Biochemist: The target is the divalent-cation tolerance protein CutA from Methanoregulaceae: MTKKSGLVVILSTTAPEEAPVIAEKLVAEHLVACVNILPVRSIYRWQEKTCDDEEQLLIMKTTEENAGTVTTAIKKLHSYVVPEIIVLPVTGGYPPYLGWVARETGSRNQGLQA

The starting antibody Fv, with heavy (HC) and light (LC) chains each numbered sequentially, is: VH: QVQLKESGPGLVAPSQSLSITCTVSGFSLSDRIINWVRQPPGKGLEWLGMILSSGYKVYNSALKSRLSISKDNSKSQVFLKMNSLHTDDTARYYCARGFLTAFDYWGQGTTLTVSS VL: DIQMTQSPASLSASVGETVTITCRASGNDNNNVAWYQQKQGKSPQLLVYYDDALADGVPSRFSGSGSGTQYSLKINSLQPEDFGSYYCQHSRVLSQTFGGGTKLEIK

Folding the sequences together gives this model.
Amino acid sequence: MTKKSGLVVILSTTAPEEAPVIAEKLVAEHLVACVNILPVRSIYRWQEKTCDDEEQLLIMKTTEENAGTVTTAIKKLHSYVVPEIIVLPVTGGYPPYLGWVARETGSRNQGLQA
Amino acid sequence: QVQLKESGPGLVAPSQSLSITCTVSGFSLSDRIINWVRQPPGKGLEWLGMILSSGYKVYNSALKSRLSISKDNSKSQVFLKMNSLHTDDTARYYCARGFLTAFDYWGQGTTLTVSS
Amino acid sequence: DIQMTQSPASLSASVGETVTITCRASGNDNNNVAWYQQKQGKSPQLLVYYDDALADGVPSRFSGSGSGTQYSLKINSLQPEDFGSYYCQHSRVLSQTFGGGTKLEIK
Repeated sequence: MTKKSGLVVILSTTAPEEAPVIAEKLVAEHLVACVNILPVRSIYRWQEKTCDDEEQLLIMKTTEENAGTVTTAIKKLHSYVVPEIIVLPVTGGYPPYLGWVARETGSRNQGLQA
Repeated sequence: QVQLKESGPGLVAPSQSLSITCTVSGFSLSDRIINWVRQPPGKGLEWLGMILSSGYKVYNSALKSRLSISKDNSKSQVFLKMNSLHTDDTARYYCARGFLTAFDYWGQGTTLTVSS
Repeated sequence: DIQMTQSPASLSASVGETVTITCRASGNDNNNVAWYQQKQGKSPQLLVYYDDALADGVPSRFSGSGSGTQYSLKINSLQPEDFGSYYCQHSRVLSQTFGGGTKLEIK
């Protein structure tokens, strides 16, 4: 756990038709500030077979404080039994952007920017 | 405070079309997902579909050929249209706000009777 | 789509008793279940989401549980205001399915 920003990026892959719905549900509840959605080709082994799937990668920005809550929400929204959910610390970045992420996903207090 | 209110025609003849309006307040349709659910008299609940904040729509697969959901964000209204009505479509129709995997606020519902 | 088989269809119980209502999902993926109460003539109200999370304002005598294909709503120490109908809801990202309902009558 890093102390530099208090933010994390959460990665998850899902079926292409599910990605925008998952993203909108998370943003609507202010659990994440932003979701980037990218097409990916996933190659992996599952149940003794090599799989090659077209999926979409969700790149989600939120706080360390929210990470557990977001992980639970993704698990509940996701159709896979063992979904890919990876949490990465944000060790730095452009301060106005990092501040925006914290405001959109933290307490809904009144910042000085109001 | 969050509120949803359905309004519709009440009585419609078979083979005609239904149009029901859900008017919302206390939140923006550009930020939230709205679901449609119906309940035939004395029976259980059936999900009909939803419209996402972006306007993307998902329908109950059994009814998809007859359903259309749309909205007007500026009027805070969501519209349900159902074609080719049968008497089995007689029900109370609800709109409900999405809350992740569930629905946290429901309208009072409006009754549709399909009879000749 | 997933079907939810809810049981029992009706239930009579006395004030102070503990009751359990169940739902069985037809598929075994990562299911997730919500529970609603519907009092006579009223709209449904959310009781439980995420299988076991209580919605705001719901009394602690209500609890949800379950995993896999089996899910339950338990009501401890029934009160007179608990009578009405109860529905489970299964969620997938692109589909929603309700159980057939349980009518709870208080004797």

Structural biologist: However plausible they look, all the structures and binding effects here are computed, not measured.

Biochemist: What happens with HC D31L, HC L52D and LC V93I together?

Structural biologist: They are expected to hurt badly. Originally, HC D31 grazes target A28, HC L52 rests on target V21 and E24, and LC V93 nestles among target E18, V21, I22 and L77. The mutant cannot be placed reliably, so its contacts are unknown. An aspartate beside target E24 might be repelled, but no single edit can be blamed.

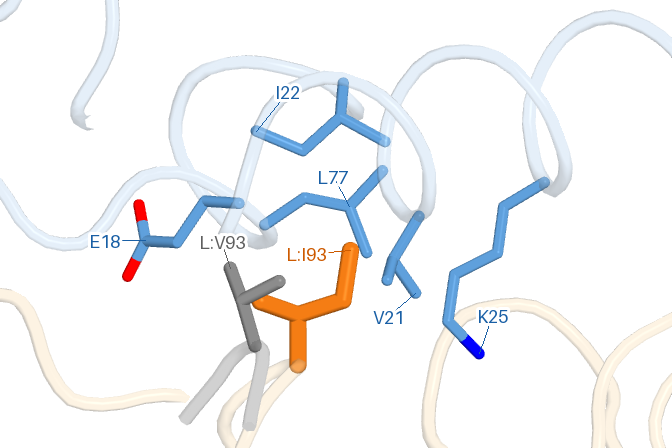
LC V93I near target E18, V21, I22, K25 and L77, with the old side chain gray, the new one orange and the target blue. The close-ups each come from a single predicted structure, whose polar contacts are dashed; the description keeps to bonds found in a majority of the models.

Biochemist: And LC Y50A on its own?

Structural biologist: It is predicted to diminish binding. The tyrosine covers target T72, A73 and K76, whereas alanine hardly reaches K76. LC N30 also loses a hydrogen bond to the target H78 backbone. The ring probably supplies surface that a methyl group cannot.

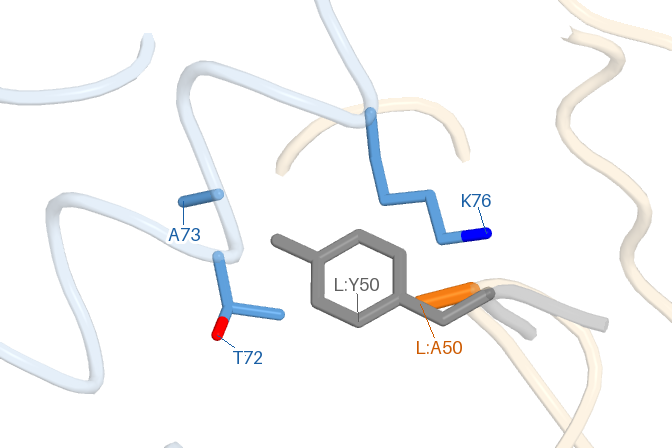
LC Y50A with target T72, A73 and K76.

Biochemist: What does HC Y56R do?

Structural biologist: The modelled interface improves. The tyrosine in CDR-H2 has no lasting contact, but arginine lies against target P20 and forms a salt bridge with target E24. That charge pairing seems to outweigh a lost hydrogen bond from HC S53 to the same glutamate. This becomes the best design so far.

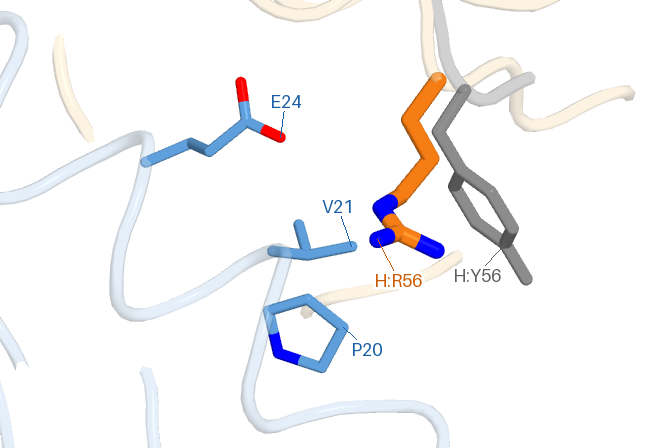
HC Y56R with target P20, V21 and E24.

Biochemist: Suppose we add HC L52M, LC N30G and LC V93Q.

Structural biologist: That is predicted to be damaging. Methionine keeps the leucine's contacts, and glutamine adds hydrogen bonds to target K25 and the L77 backbone. Glycine, however, gives up the hydrogen bonds from LC N30 to the backbone of target K75, H78 and Y80, a plausible cause of the decline.

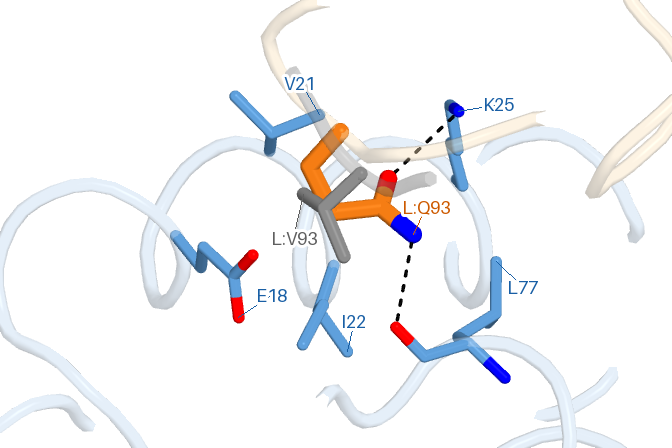
LC V93Q with target E18, V21, I22, K25 and L77.

Biochemist: How about HC R32H, S54M and R56Y?

Structural biologist: The modelled interface deteriorates sharply. Two salt bridges vanish, from HC R32 to target E29 and from HC R56 to target E24. Methionine also lacks the serine's side-chain hydrogen bond to E24, although HC S53 regains one. Both glutamates probably miss their positive partners.

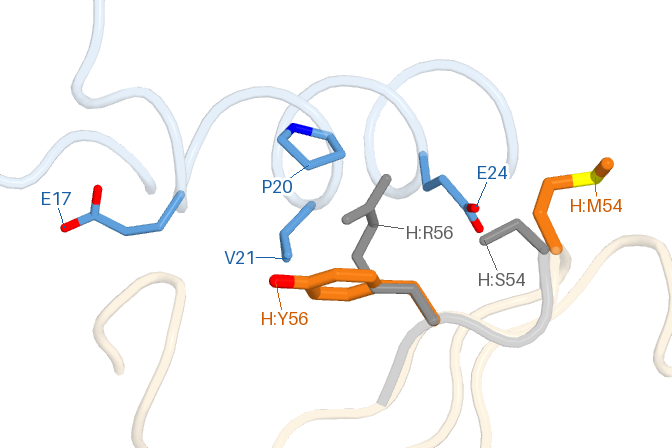
HC R56Y and S54M with target E17, P20, V21 and E24.

Biochemist: What if the only edit is HC R32F?

Structural biologist: It is expected to hurt severely. The salt bridge to target E29 goes, and phenylalanine finds no stable contact. HC F99 also slips off E29, and HC L100 shifts its backbone hydrogen bond from target K25 to E29. The arginine appears to anchor this region.

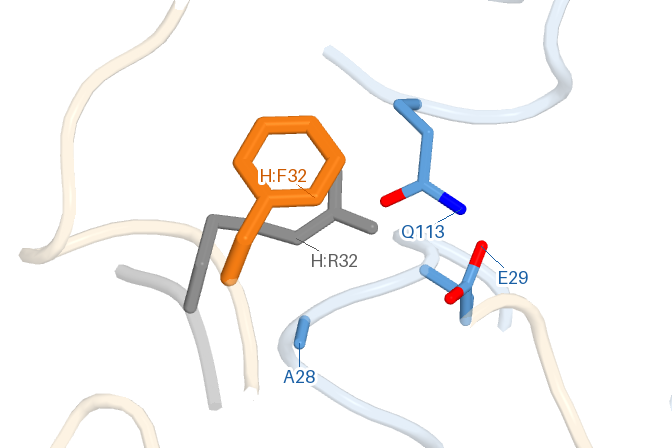
HC R32F with target A28, E29 and Q113.

Biochemist: Next, HC S54K and F99M with LC L94H?

Structural biologist: They are predicted to diminish binding greatly. Lysine loses both of the serine's hydrogen bonds to target E24, methionine only brushes target E29, and histidine gives up the leucine's packing on target E17, E18 and V21. Evidently a nearby positive charge does not guarantee a salt bridge.

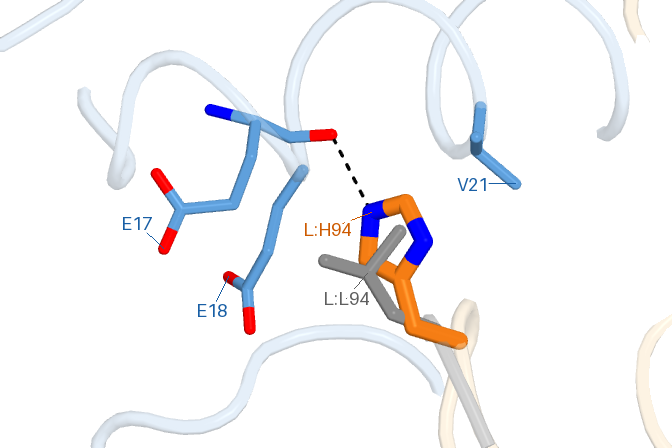
LC L94H with target E17, E18 and V21.

Biochemist: How does HC F99R fare?

Structural biologist: It is predicted to be tolerated, with no clear gain. Arginine lies against target E29 as phenylalanine does and adds a salt bridge, while HC S53 loses its backbone hydrogen bond to target E24. The changes may offset each other, and the best design so far stands.

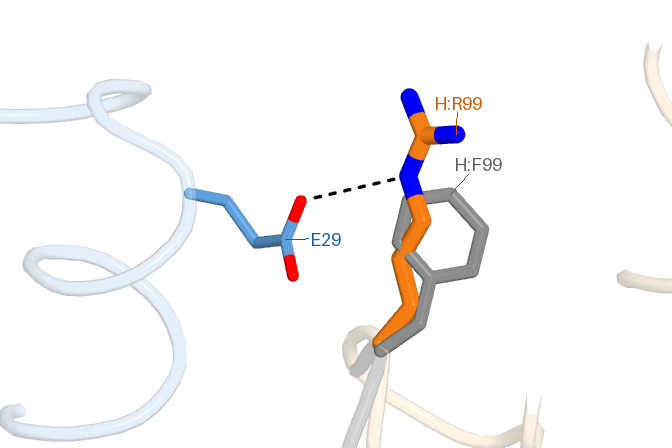
HC F99R with target E29.

Biochemist: And HC A102S?

Structural biologist: The modelled interface is essentially unchanged. Neither side chain steadily touches the target from this CDR-H3 position, so the edit is not kept.

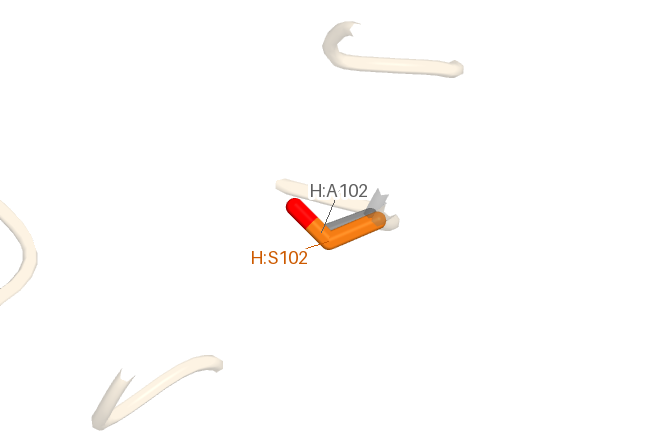
HC A102S, with no target residue close enough to be drawn.

Biochemist: What about combining HC F99R and A102S with LC V93P?

Structural biologist: The combination is predicted to boost binding, and all three edits carry forward. HC R99 pairs with target E29 and reaches G111 and A114, while HC S102 makes no contact. Proline retains the valine's packing on target E18, V21 and I22 and adds L77. It may fit that largely nonpolar patch better or stiffen CDR-L3, though the edits could also depend on one another.

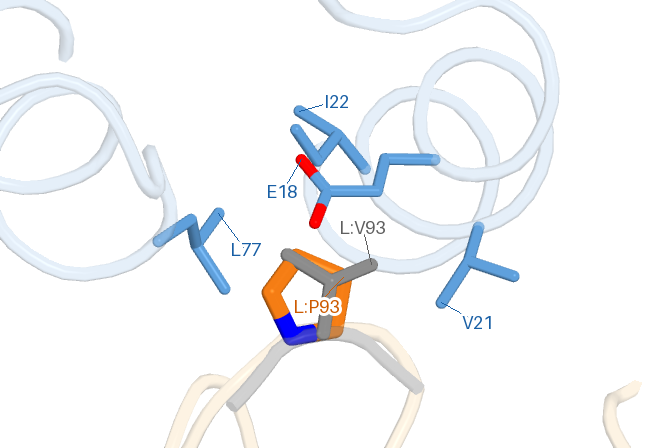
LC V93P with target E18, V21, I22 and L77.

Biochemist: From there, what do HC R99L, HC S102A and LC P93V do?

Structural biologist: They are predicted to be very damaging. Valine touches the same target residues as proline, and alanine stays clear, but leucine loses the salt bridge and most contact with target E29. Since phenylalanine and arginine both pack there and fare alike, the lost packing may matter more than the charge.

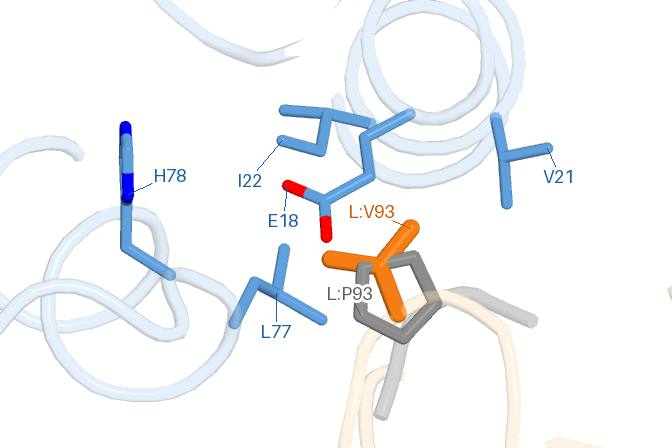
LC P93V with target E18, V21, I22, L77 and H78.

Biochemist: Consider HC S54Y and S102M with LC L94H.

Structural biologist: The modelled interface deteriorates. Tyrosine leans on target E24 without the serine's hydrogen bonds, methionine merely skims target L112, and histidine again sheds the packing on target E17 and E18. Either loss could be responsible.

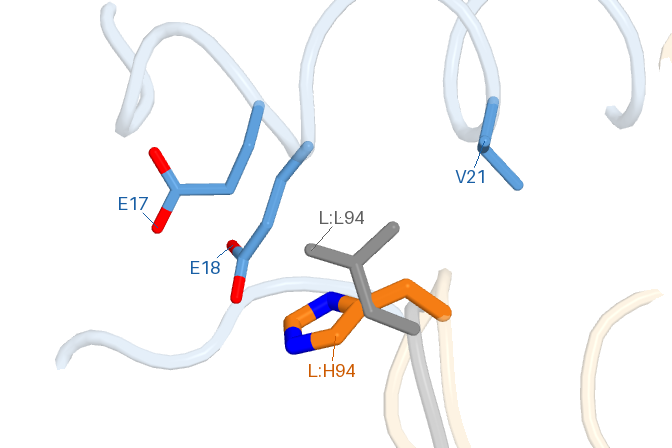
LC L94H with target E17, E18 and V21.

Biochemist: What comes of HC D31G and S53P with LC R92K?

Structural biologist: They are predicted to be advantageous, giving a new best design so far. Both HC positions remain at the fringe, near target E24 and A28. Where LC R92 rests on target S79, lysine packs against H78 and hydrogen-bonds to the backbone of K76 and H78. Its amine may suit the exposed carbonyls at this helix end, though the HC edits could contribute through loop shape.

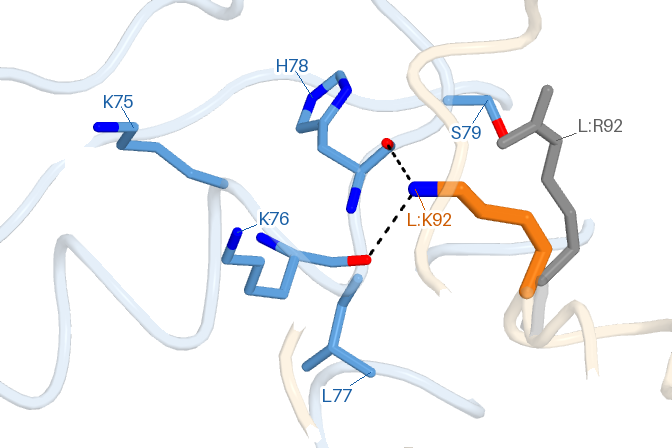
LC R92K with target K75, K76, L77, H78 and S79.

Biochemist: Then HC R99K with LC D29E and L94F?

Structural biologist: This mutant is expected to hurt a great deal. Lysine keeps the salt bridge to target E29 but loses the arginine's packing. LC E29, like the aspartate, scarcely meets target H78 and S79, and phenylalanine trades target E18 for V21. Packing at HC 99 may matter again, but these modest shifts don't fully explain so large a drop.

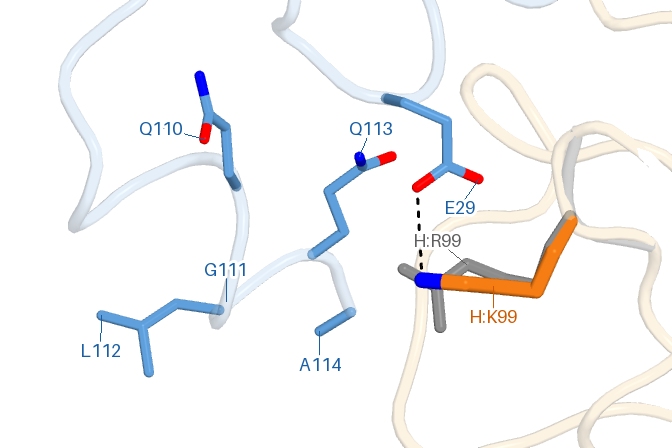
HC R99K with target E29 and Q110 through A114.

Biochemist: And HC L100V and T101I with LC Y50P?

Structural biologist: Binding is predicted to diminish. Valine keeps the backbone hydrogen bond to target K25 but loses the leucine's packing on K25 and L26, and proline no longer covers target T72. Both new HC side chains pack on target L77 and L112, apparently without making up the difference.

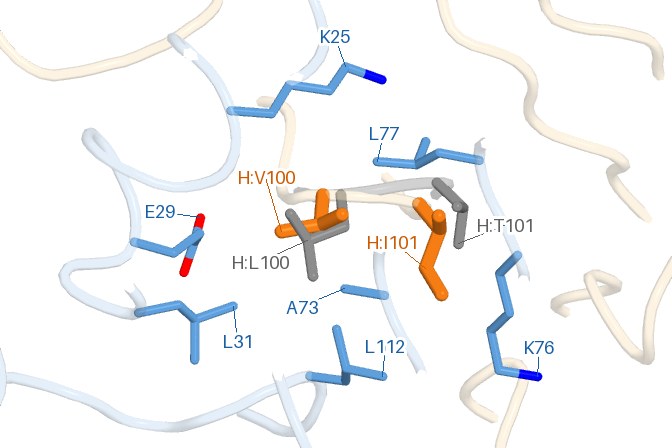
HC L100V and T101I with target K25, E29, L31, A73, K76, L77 and L112.

Biochemist: Where do HC G31Q and P53A with LC L94F leave us?

Structural biologist: They are expected to hurt. The HC positions stay peripheral, and phenylalanine adds target V21 to the leucine's contacts. Yet LC N30 loses its hydrogen bonds to the target K75 and H78 backbone, so the cost may be indirect.

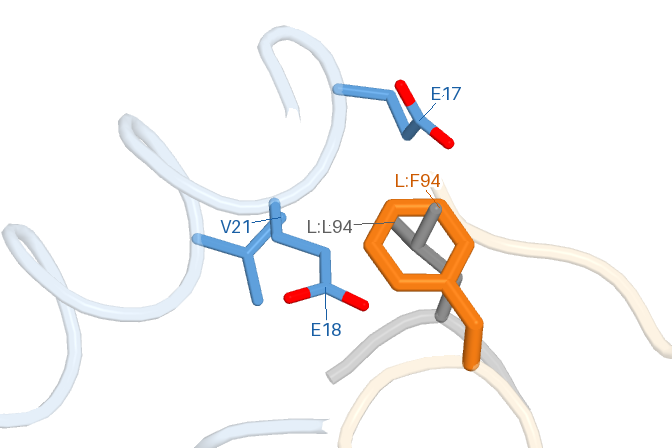
LC L94F with target E17, E18 and V21.

Biochemist: What about HC S54G with LC N30P and Y50F?

Structural biologist: They are predicted to be damaging. Glycine keeps only the backbone hydrogen bond to target E24, and phenylalanine exchanges target T72 for L112 and Q113. Proline loses all the asparagine's contacts, and LC K92 loses its hydrogen bonds too. LC N31 picks up bonds to target K75 and K76, seemingly an inadequate substitute.

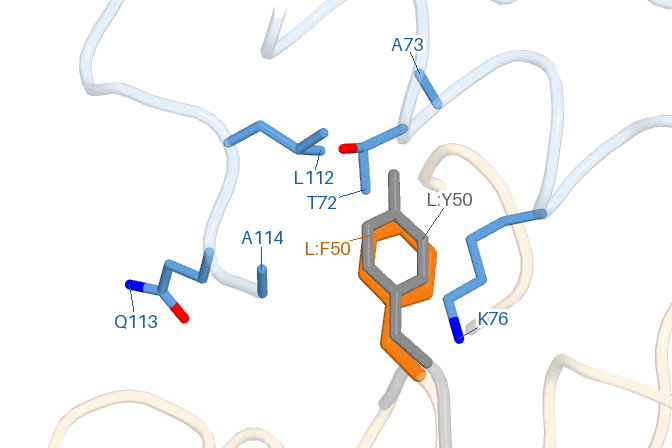
LC Y50F with target T72, A73, K76, L112, Q113 and A114.

Biochemist: Which design comes out best overall?

Structural biologist: The one carrying HC D31G, S53P, Y56R, F99R and A102S with LC R92K and V93P. It has a confidently modelled interface and is predicted to bind far better than the start: VH: QVQLKESGPGLVAPSQSLSITCTVSGFSLSGRIINWVRQPPGKGLEWLGMILPSGRKVYNSALKSRLSISKDNSKSQVFLKMNSLHTDDTARYYCARGRLTSFDYWGQGTTLTVSS VL: DIQMTQSPASLSASVGETVTITCRASGNDNNNVAWYQQKQGKSPQLLVYYDDALADGVPSRFSGSGSGTQYSLKINSLQPEDFGSYYCQHSKPLSQTFGGGTKLEIK

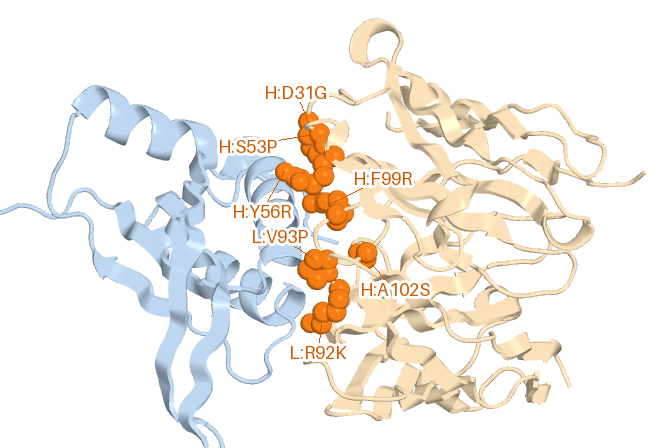
The final complex, with the target pale blue, the binder pale orange and side chains that differ from the start as orange spheres.

Biochemist: So what does this target want from a binder?

Structural biologist: The predictions favor arginines at its glutamates: HC R32 for target E29 and HC R56 for target E24, with HC S54 adding hydrogen bonds. HC 99 seems to need a side chain that packs on target E29, as arginine or phenylalanine does. The target backbone from K75 to Y80 suits hydrogen-bond donors such as LC N30 and K92, while LC D51 pairs with target K76.

Around these, they favor close packing: HC L52 and LC P93 at target V21, HC L100 at target K25 and L26, LC L94 at target E17 and E18, and LC Y50 across target T72 and K76. The clearest things to avoid are removing the arginine at HC 32 and trimming LC Y50 to alanine. Replacing HC S54, LC N30 or LC L94 also looks unfavorable, though those changes only appear alongside other edits.